User: The target is putative odorant-binding protein 19a from Panheteroptera: MGPSRTIVLVTTFTLTTLLLITNTNGAMSEAQMKQAMKTLRGMCLGKSGVTTETLDKMQEGVFNDDDRNLKCYLGCIMGMLQVVKNNKISLKMVKSQVAKMLEPDMGKRLIAAFEGCKDTVGEDNCDLAYKFAKCIYVADSSAFIVP

The starting minibinder is: SARENMREYLTTMVQAGLTPEEALETATAMVNYHYDHSDDGLDDDERERRKAEWIAGLPETIAEIAAEVAAASQ

Here is the predicted structure of the unmutated complex.
Amino acid sequence: MGPSRTIVLVTTFTLTTLLLITNTNGAMSEAQMKQAMKTLRGMCLGKSGVTTETLDKMQEGVFNDDDRNLKCYLGCIMGMLQVVKNNKISLKMVKSQVAKMLEPDMGKRLIAAFEGCKDTVGEDNCDLAYKFAKCIYVADSSAFIVP
Amino acid sequence: SARENMREYLTTMVQAGLTPEEALETATAMVNYHYDHSDDGLDDDERERRKAEWIAGLPETIAEIAAEVAAASQ
């Protein structure tokens, strides 16, 4: 029926950020979000061996519990963003960034999903990151963004 | 390159409102991760030396980014 959950989120960000870009620092534009995602992907894609096809499928909700490369790609992303370190989740930095950079309603949803998933446990950083991402998708698929 | 990707990411985030202090914390974490998970063939001493050099230069890099972002908003 409508666009994928990712496209809906991007469209919502675009409308909101167009209004804000003319006036203040604040929510990221669609172009800024795409650039940020591209650079994060560029830092982690080659290290993990994951395929872009696998990442595209995951953005649409198709997870693969047997794909260690995918899990470690997510471990790289979340490690660089200080979400996953030493097999533990920390939300301090990502919550501060979300509060400054997303439209308030979307930011509240994303933060709520993070908080609902903060007690996720995993066997190592890669497994933890994968399970955390899966938890976020289940909690609020519209807030789920894969870099 | 990792340096180019990091600089572009931080520039985008500063444009979106990340403070210089937050940018420095983020950049430091990215540099640490880069070297801690690299199969670069360096011995441990050389790897740590390169990591420390990159981190030591980050305050200047962040200041350059902030100045570029401020100038572009003129």
């Amino acid at each position: 029926m409508g666009p994928s959950r990712t496209i809906v989120l991007v469209t919502t960000f675009t409308l909101t950020t167009l209004l804000l870009i003319t006036n203040t620092n604040g929510a990221m534009s669609e172009a800024q979000m795409k650039q940020a995602m591209k650079t994060l992907r560029g830092m982690c894609l080659g290290k993990s061996g994951v395929t872009t096809e696998t990442l595209d499928k995951m953005q649409e909700g198709v997870f693969n519990d047997d794909d260690r490369n995918l899990k470690c790609y997510l471990g790289c992303i979340m490690g660089m963003l200080q979400v996953v370190k030493n097999n533990k989740i920390s939300l301090k930095m990502v919550k501060s960034q979300v509060a400054k950079m997303l439209e308030p309603d979307m930011g509240k949803r994303l933060i709520a999903a993070f908080e609902g998933c903060k007690d996720t446990v995993g066997e190592d950083n890669c497994d933890l990151a994968y399970k955390f991402a899966k938890c976020i998708y289940v909690a609020d698929s519209s807030a789920f963004i894969v870099p | 390159s990792a340096r180019e990707n990091m600089r572009e990411y931080l520039t985008t985030m500063v444009q979106a409102g990340l403070t210089p202090e937050e940018a420095l914390e983020t950049a430091t974490a990215m540099v640490n991760y880069h070297y801690d998970h690299s199969d670069d063939g360096l011995d441990d001493d050389e790897r740590e030396r390169r990591k420390a050099e990159w981190i030591a230069g980050l305050p200047e890099t962040i200041a350059e980014i902030a100045a570029e972002v401020a100038a572009a908003s003129q």

Where do they meet?

Expert: The binder's first two helices and their connecting loop lie against a mostly helical site. It includes the target's Met28, the stretch from Gln32 to Lys47, Gly75 to Gln82, and Met93 to Met101. All structures and outcomes here come from computational predictions of the interface, not from measurements.

User: Should I expect T12L/A16G/G17Y/L18Y to leave binding intact, or change it?

Expert: Change it, much for the worse, the predictions say. In the parent, the best design so far, Thr12, Ala16 and Leu18 rest on the target's Gln32, Met28 and Gln97, respectively. The new design has no reliable pose. Glycine may weaken the helix and tyrosines may crowd the loop, but the replacements cannot be judged separately.

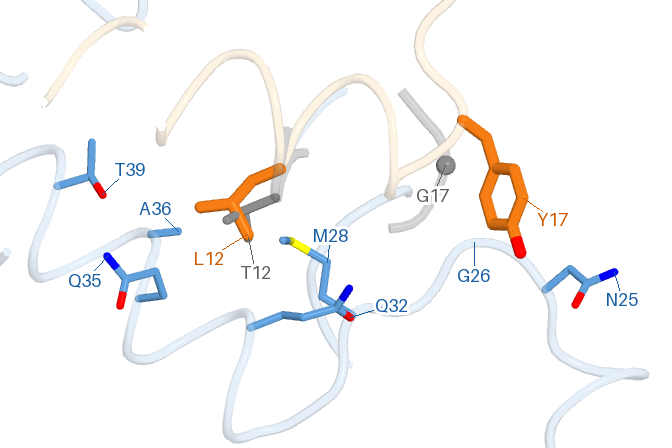
T12L and G17Y near the target's Met28, Gln32 and Gln35, with old side chains gray, new ones orange and target residues blue. Here and below, any dashes link polar atoms that lie close in one sampled model; the description keeps to bonds found in a majority of the models.

User: I'm curious whether Y33F leaves the target bound more firmly than the parent does.

Expert: No, far less firmly in the model. The binder's Tyr33 lies against the target's Cys76, Gly79 and Met80 and hydrogen-bonds to the Cys76 backbone. Phenylalanine lacks only the hydroxyl, yet no dependable pose remains, suggesting that this bond anchors the second helix.

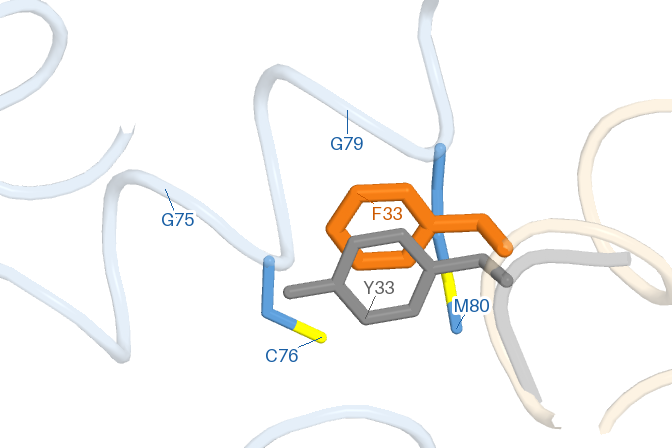
Y33F beside the target's Cys76, Gly79 and Met80.

User: Will R3Y let the binder engage the target more strongly?

Expert: Yes, more strongly by prediction, so this becomes the parent. Neither arginine nor tyrosine at this first-helix position touches the target steadily. The binder's Glu8 and Leu18 gain contact with the target's Thr39 and Lys100, respectively, so the benefit seems indirect.

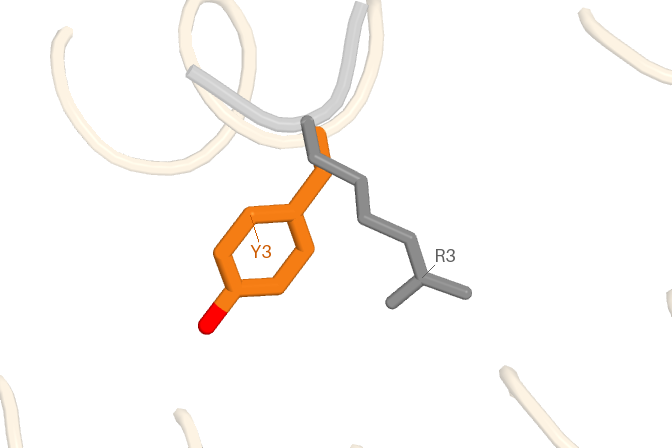
R3Y, with no target residue close enough to draw.

User: Does M13Y preserve binding or change it?

Expert: Predicted binding becomes much worse. The binder's Met13, on the first helix, fits among the target's Met28, Gln97 and Met101. With tyrosine there is no trustworthy pose, perhaps because a rigid ring cannot fit where a flexible chain does.

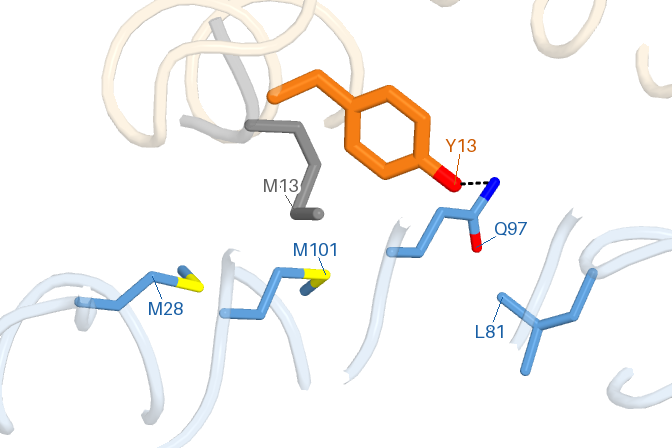
M13Y among the target's Met28, Gln97 and Met101.

User: Is the target held more firmly with Y9Q/M13R/E22I?

Expert: No, the predicted hold is far weaker. The parent's Tyr9 covers the target's Ala36, Leu40, Met43 and Leu81 and hydrogen-bonds to Gln97, while its Glu22 bonds to the target's Ser96. This design removes that ring and carboxylate and puts a charge at position 13. Any of these could explain why it finds no convincing pose.

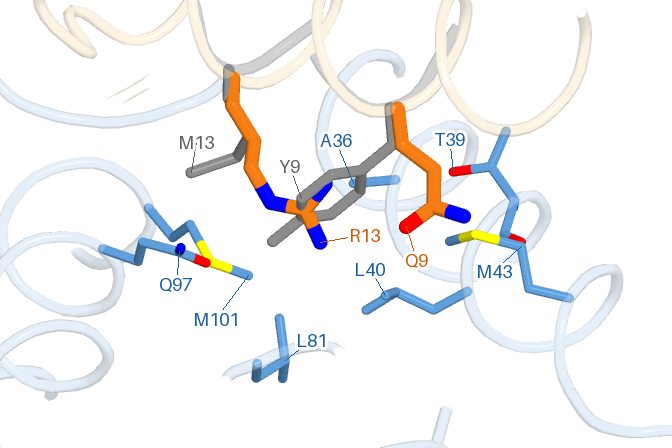
Y9Q and M13R laid onto the parent's pose, near the target's Leu40, Met43, Gln97 and Met101.

User: Will N5D strengthen the interaction?

Expert: No, it is predicted to be about as strong, and the parent stays. Aspartate rests on the target's Met43 just as asparagine does, and the binder's Tyr9 adds a contact with the target's Thr39. The similar shape seems to matter more than the charge.

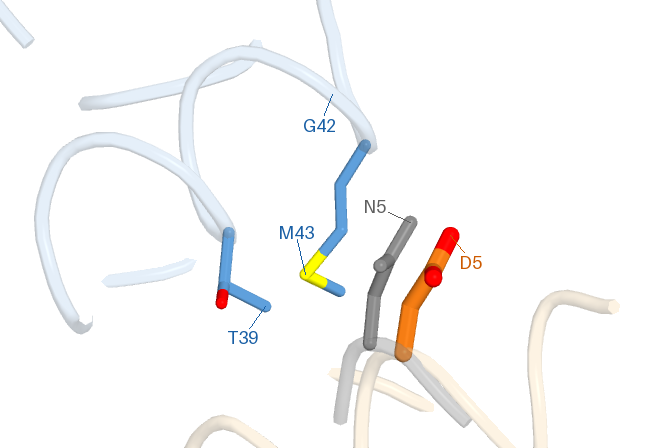
N5D beside the target's Thr39, Gly42 and Met43.

User: Should I expect Y9F to leave binding intact?

Expert: No, expect a change for the worse. Phenylalanine keeps the contacts with the target's Ala36, Leu40, Met43 and Leu81 but loses the hydrogen bond to Gln97. The ring apparently holds the pose, with the hydroxyl adding to it in this parent.

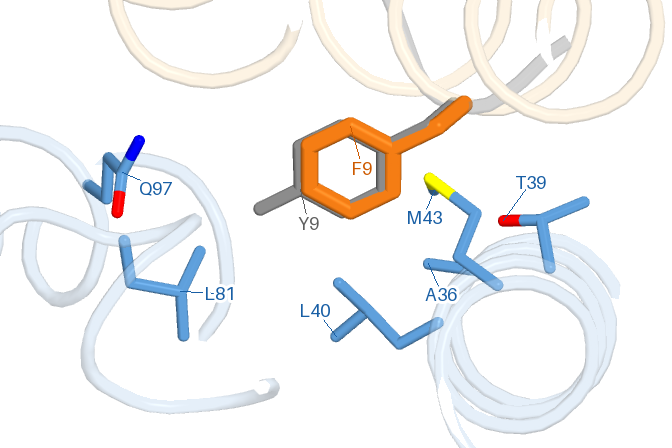
Y9F near the target's Ala36, Leu40, Met43, Leu81 and Gln97.

User: Does E8H give a firmer hold than the parent's?

Expert: No, about as firm in the model, so it is not kept. The binder's Glu8 hydrogen-bonds to the target's Gln35 and touches Thr39, whereas histidine only grazes Thr39. Neighboring contacts rearrange, and the binder's Gln15 gains a hydrogen bond to the target's Gln32, which may compensate.

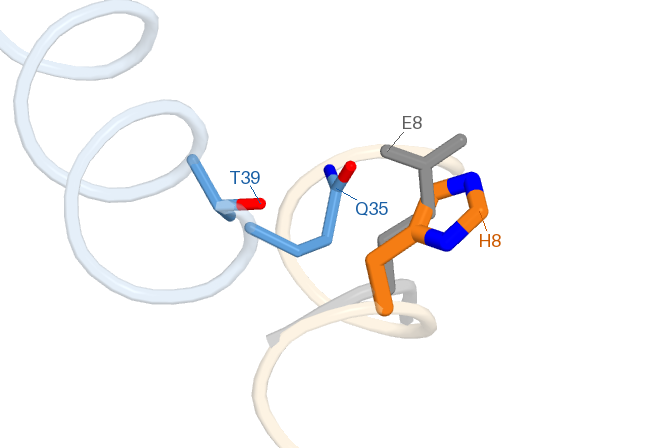
E8H beside the target's Gln35 and Thr39.

User: Will N5D/T12I/E25Q/P59S make the binder engage more strongly?

Expert: Yes, more strongly as computed, and it becomes the parent. Where Thr12 meets the target's Gln32, Ile12 reaches Met28, Gln35 and Ala36, a plausible gain in nonpolar packing. The binder's Asp5 adds the target's Thr39, Gln25 stays on the target's Met93, and position 59 remains outside the interface. N5D alone is neutral, but the other replacements are not isolated.

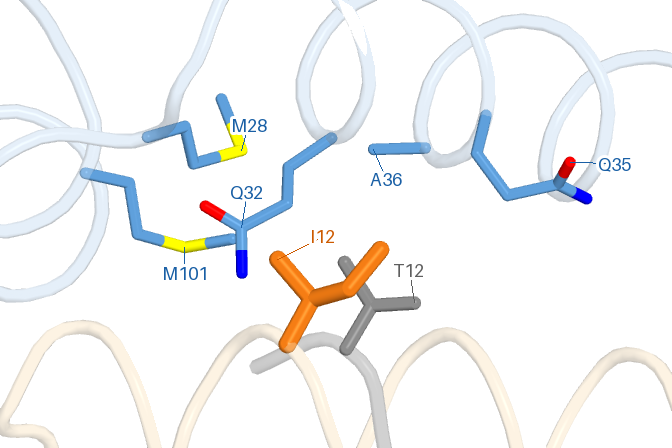
T12I among the target's Met28, Gln32, Gln35 and Ala36.

User: What should I expect L18Y to do to binding?

Expert: Weaken it greatly, by prediction. From the binder's loop, Leu18 nestles against the target's Ser96, Gln97, Lys100 and Met101. Tyrosine meets Met28 instead, and the binder's Tyr9 and Met13 both lose the target's Gln97. The ring probably does not fit leucine's niche.

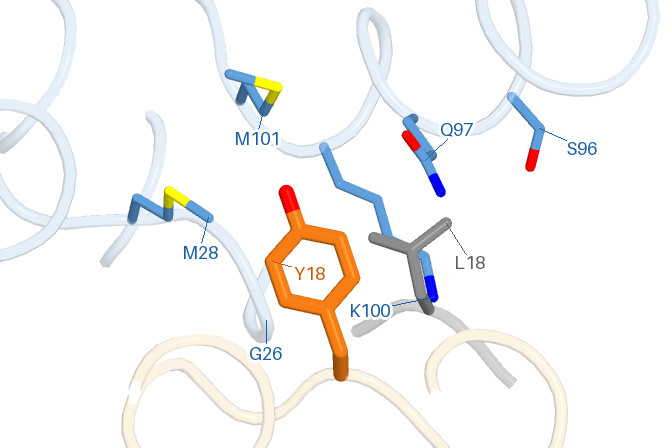
L18Y near the target's Met28, Gln97, Lys100 and Met101.

User: I'm curious whether T19V/A29P/M30H/H34M binds the target more firmly.

Expert: No, far less firmly in the prediction. The parent's Ala29 touches the target's Gln82 and its Met30 lies on the target's Met43 and Met80, while its Thr19 and His34 make only glancing contact. No reliable pose emerges. Proline could disrupt the second helix, and histidine may suit the methionines poorly.

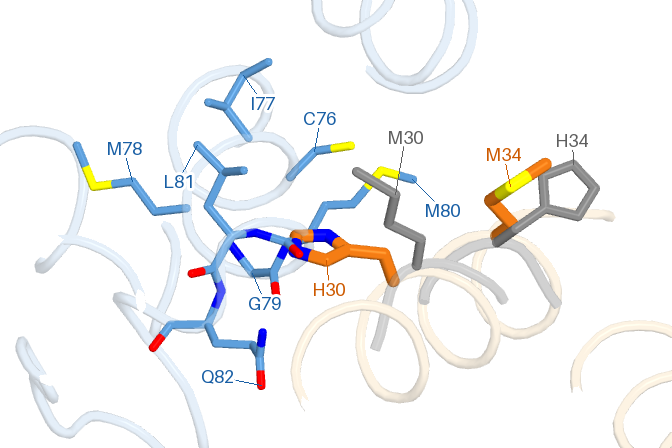
M30H and H34M laid onto the parent's pose, near the target's Gly79, Met80 and Gln82.

User: Will Q15H/E22V/Q25H/M30Y engage the target more strongly?

Expert: No, modelled binding is far weaker. The parent's Gln15 hydrogen-bonds to the target's Gln32, and its Glu22 bonds to the target's Ser96 and forms a salt bridge with Lys100. Both side chains go, while rings arrive at positions facing the target's Met93, Met43 and Met80. The pose becomes uncertain, so the cause is unresolved.

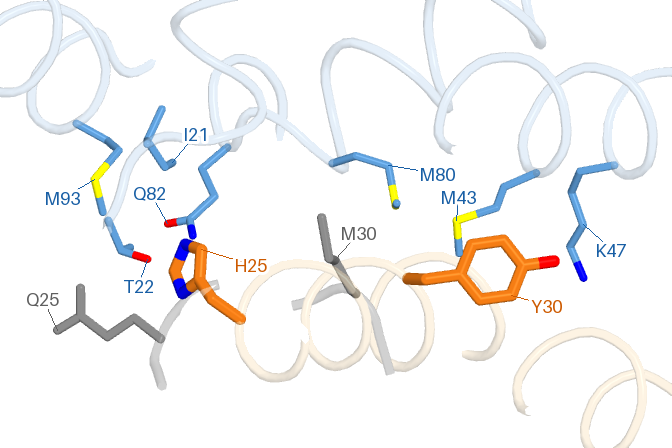
M30Y and Q25H near the target's Met43, Met80 and Met93.

User: Does E22F/H37R/S73V leave binding intact?

Expert: No, the prediction is much worse, and the pose shifts. Phe22 trades glutamate's bonds with the target's Ser96 and Lys100 for packing on Gln82, Met93 and Gln97. The binder's Arg37 meets the target's Lys47, pairing like charges, and Val73 has no steady contact. Either the lost salt bridge or repulsion could contribute.

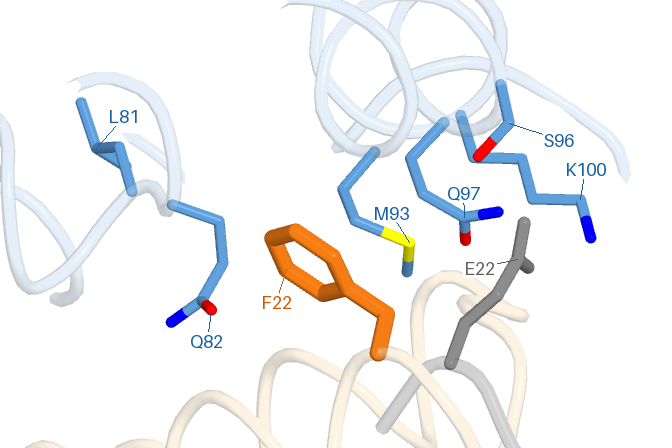
E22F near the target's Gln82, Met93, Gln97 and Lys100.

User: Is the target bound more firmly with M13S/T26S/I65A?

Expert: Yes, more firmly in the model, making this the parent. The binder's Ser13 keeps methionine's contact with the target's Met101 but releases Gln97. Ser26 hydrogen-bonds to that glutamine, whereas the parent's Thr26 bonds to the target's Gln82. Position 65 is outside the interface. The first helix gains contacts with the target's Thr39, Gly42 and Met43, so smaller side chains may let it settle closer, though no single replacement earns the credit.

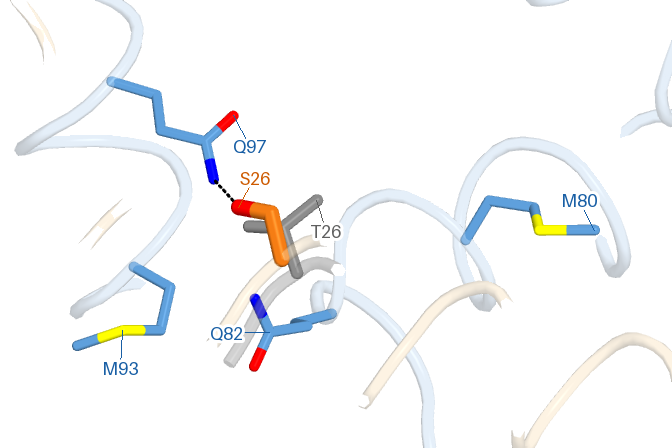
T26S near the target's Gln82, Met93 and Gln97.

User: Will Q15M/E22L/A29L/Y33Q strengthen binding?

Expert: No, it is expected to be far weaker, with no dependable pose. The binder loses the side chains that bond to the target's Gln32, Lys100 and Cys76 backbone, and gains bulk against Gln82. Given Y33F, losing Tyr33 might be enough by itself.

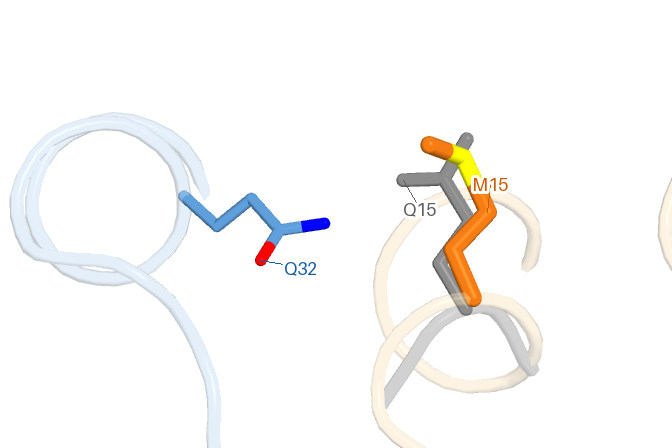
Q15M laid onto the parent's pose, beside the target's Gln32.

User: Should I expect A16S/L18F/E60P to change binding?

Expert: Yes, for the worse, by prediction. Ser16 keeps alanine's contact with the target's Met101. Phe18 retains the target's Gln97 and Lys100 but loses Met101, as does the binder's Ser13. This echoes the poor fit of a ring in L18Y, although Ser16, or Pro60 within the third helix, could also contribute.

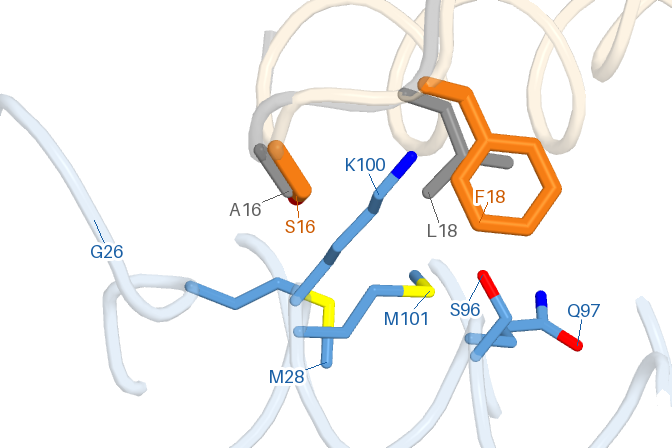
L18F and A16S near the target's Gln97, Lys100 and Met101.

User: Does Y9L/A16I/A29L hold the target more firmly than the parent?

Expert: No, far less firmly as modelled, and without a credible pose. Leucine replaces the ring covering the target's Ala36, Leu40 and Met43, while larger side chains replace the alanines facing the target's Met101 and Gln82. Lost packing and crowding are both plausible.

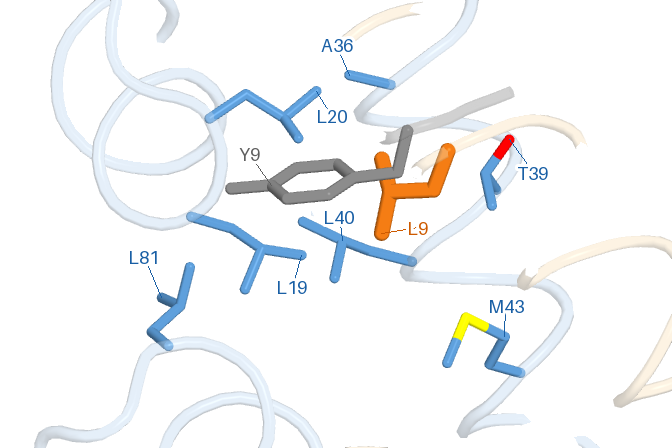
Y9L near the target's Ala36, Leu40 and Met43.

User: Will D5N let the binder engage more strongly?

Expert: No, about as strongly by prediction, so Asp5 stays. Both side chains touch the target's Thr39, Gly42 and Met43. The binder's His34 loses contact with the target's Lys47, at little apparent cost. As with N5D, charge here seems unimportant.

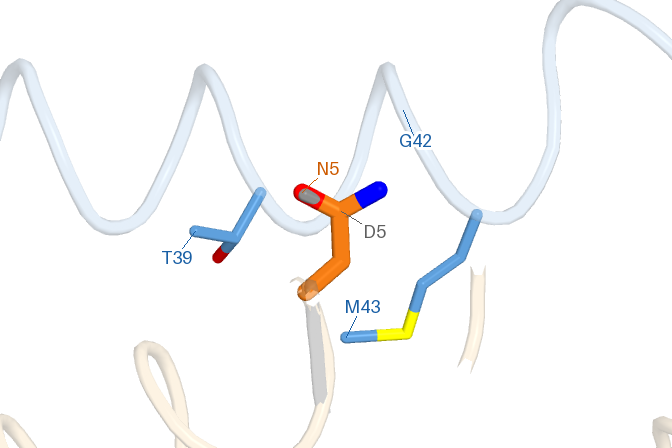
D5N beside the target's Thr39, Gly42 and Met43.

User: Which design is best overall?

Expert: The one carrying R3Y/N5D/T12I/M13S/E25Q/T26S/P59S/I65A, which has a confidently modelled interface and is predicted to bind far better than the start: SAYEDMREYLTISVQAGLTPEEALQSATAMVNYHYDHSDDGLDDDERERRKAEWIAGLSETIAEAAAEVAAASQ

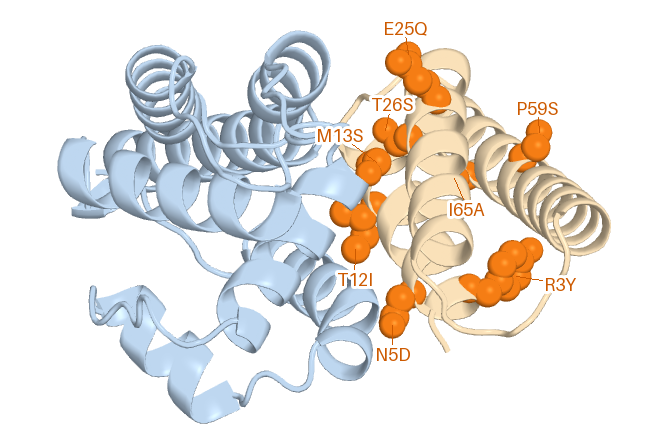
The final complex, with the target pale blue, the binder pale orange and side chains that differ from the start as orange spheres.

User: What does this target want from a binder?

Expert: The predictions favor two tyrosines: Tyr33, bonded to the target's Cys76 backbone, and Tyr9, covering the target's Ala36, Leu40 and Met43. Phenylalanine does worse at both, although the Tyr9 hydrogen bond is absent from the final model. They also favor Leu18 against the target's Gln97, Lys100 and Met101.

With weaker evidence, from combined replacements, they favor nonpolar Ile12 near the target's Met28, Met30 on the target's methionines, small residues at binder positions 13, 16, 26 and 29, and acidic Glu22 opposite the target's Lys100. Binder position 5 accepts asparagine or aspartate, position 8 tolerates histidine, and Tyr3 helps without direct contact.

The predictions argue against rings at binder positions 13 and 18 and against removing the Tyr33 hydroxyl. More tentatively, they discourage proline within helices and a hydrophobic residue in place of Glu22.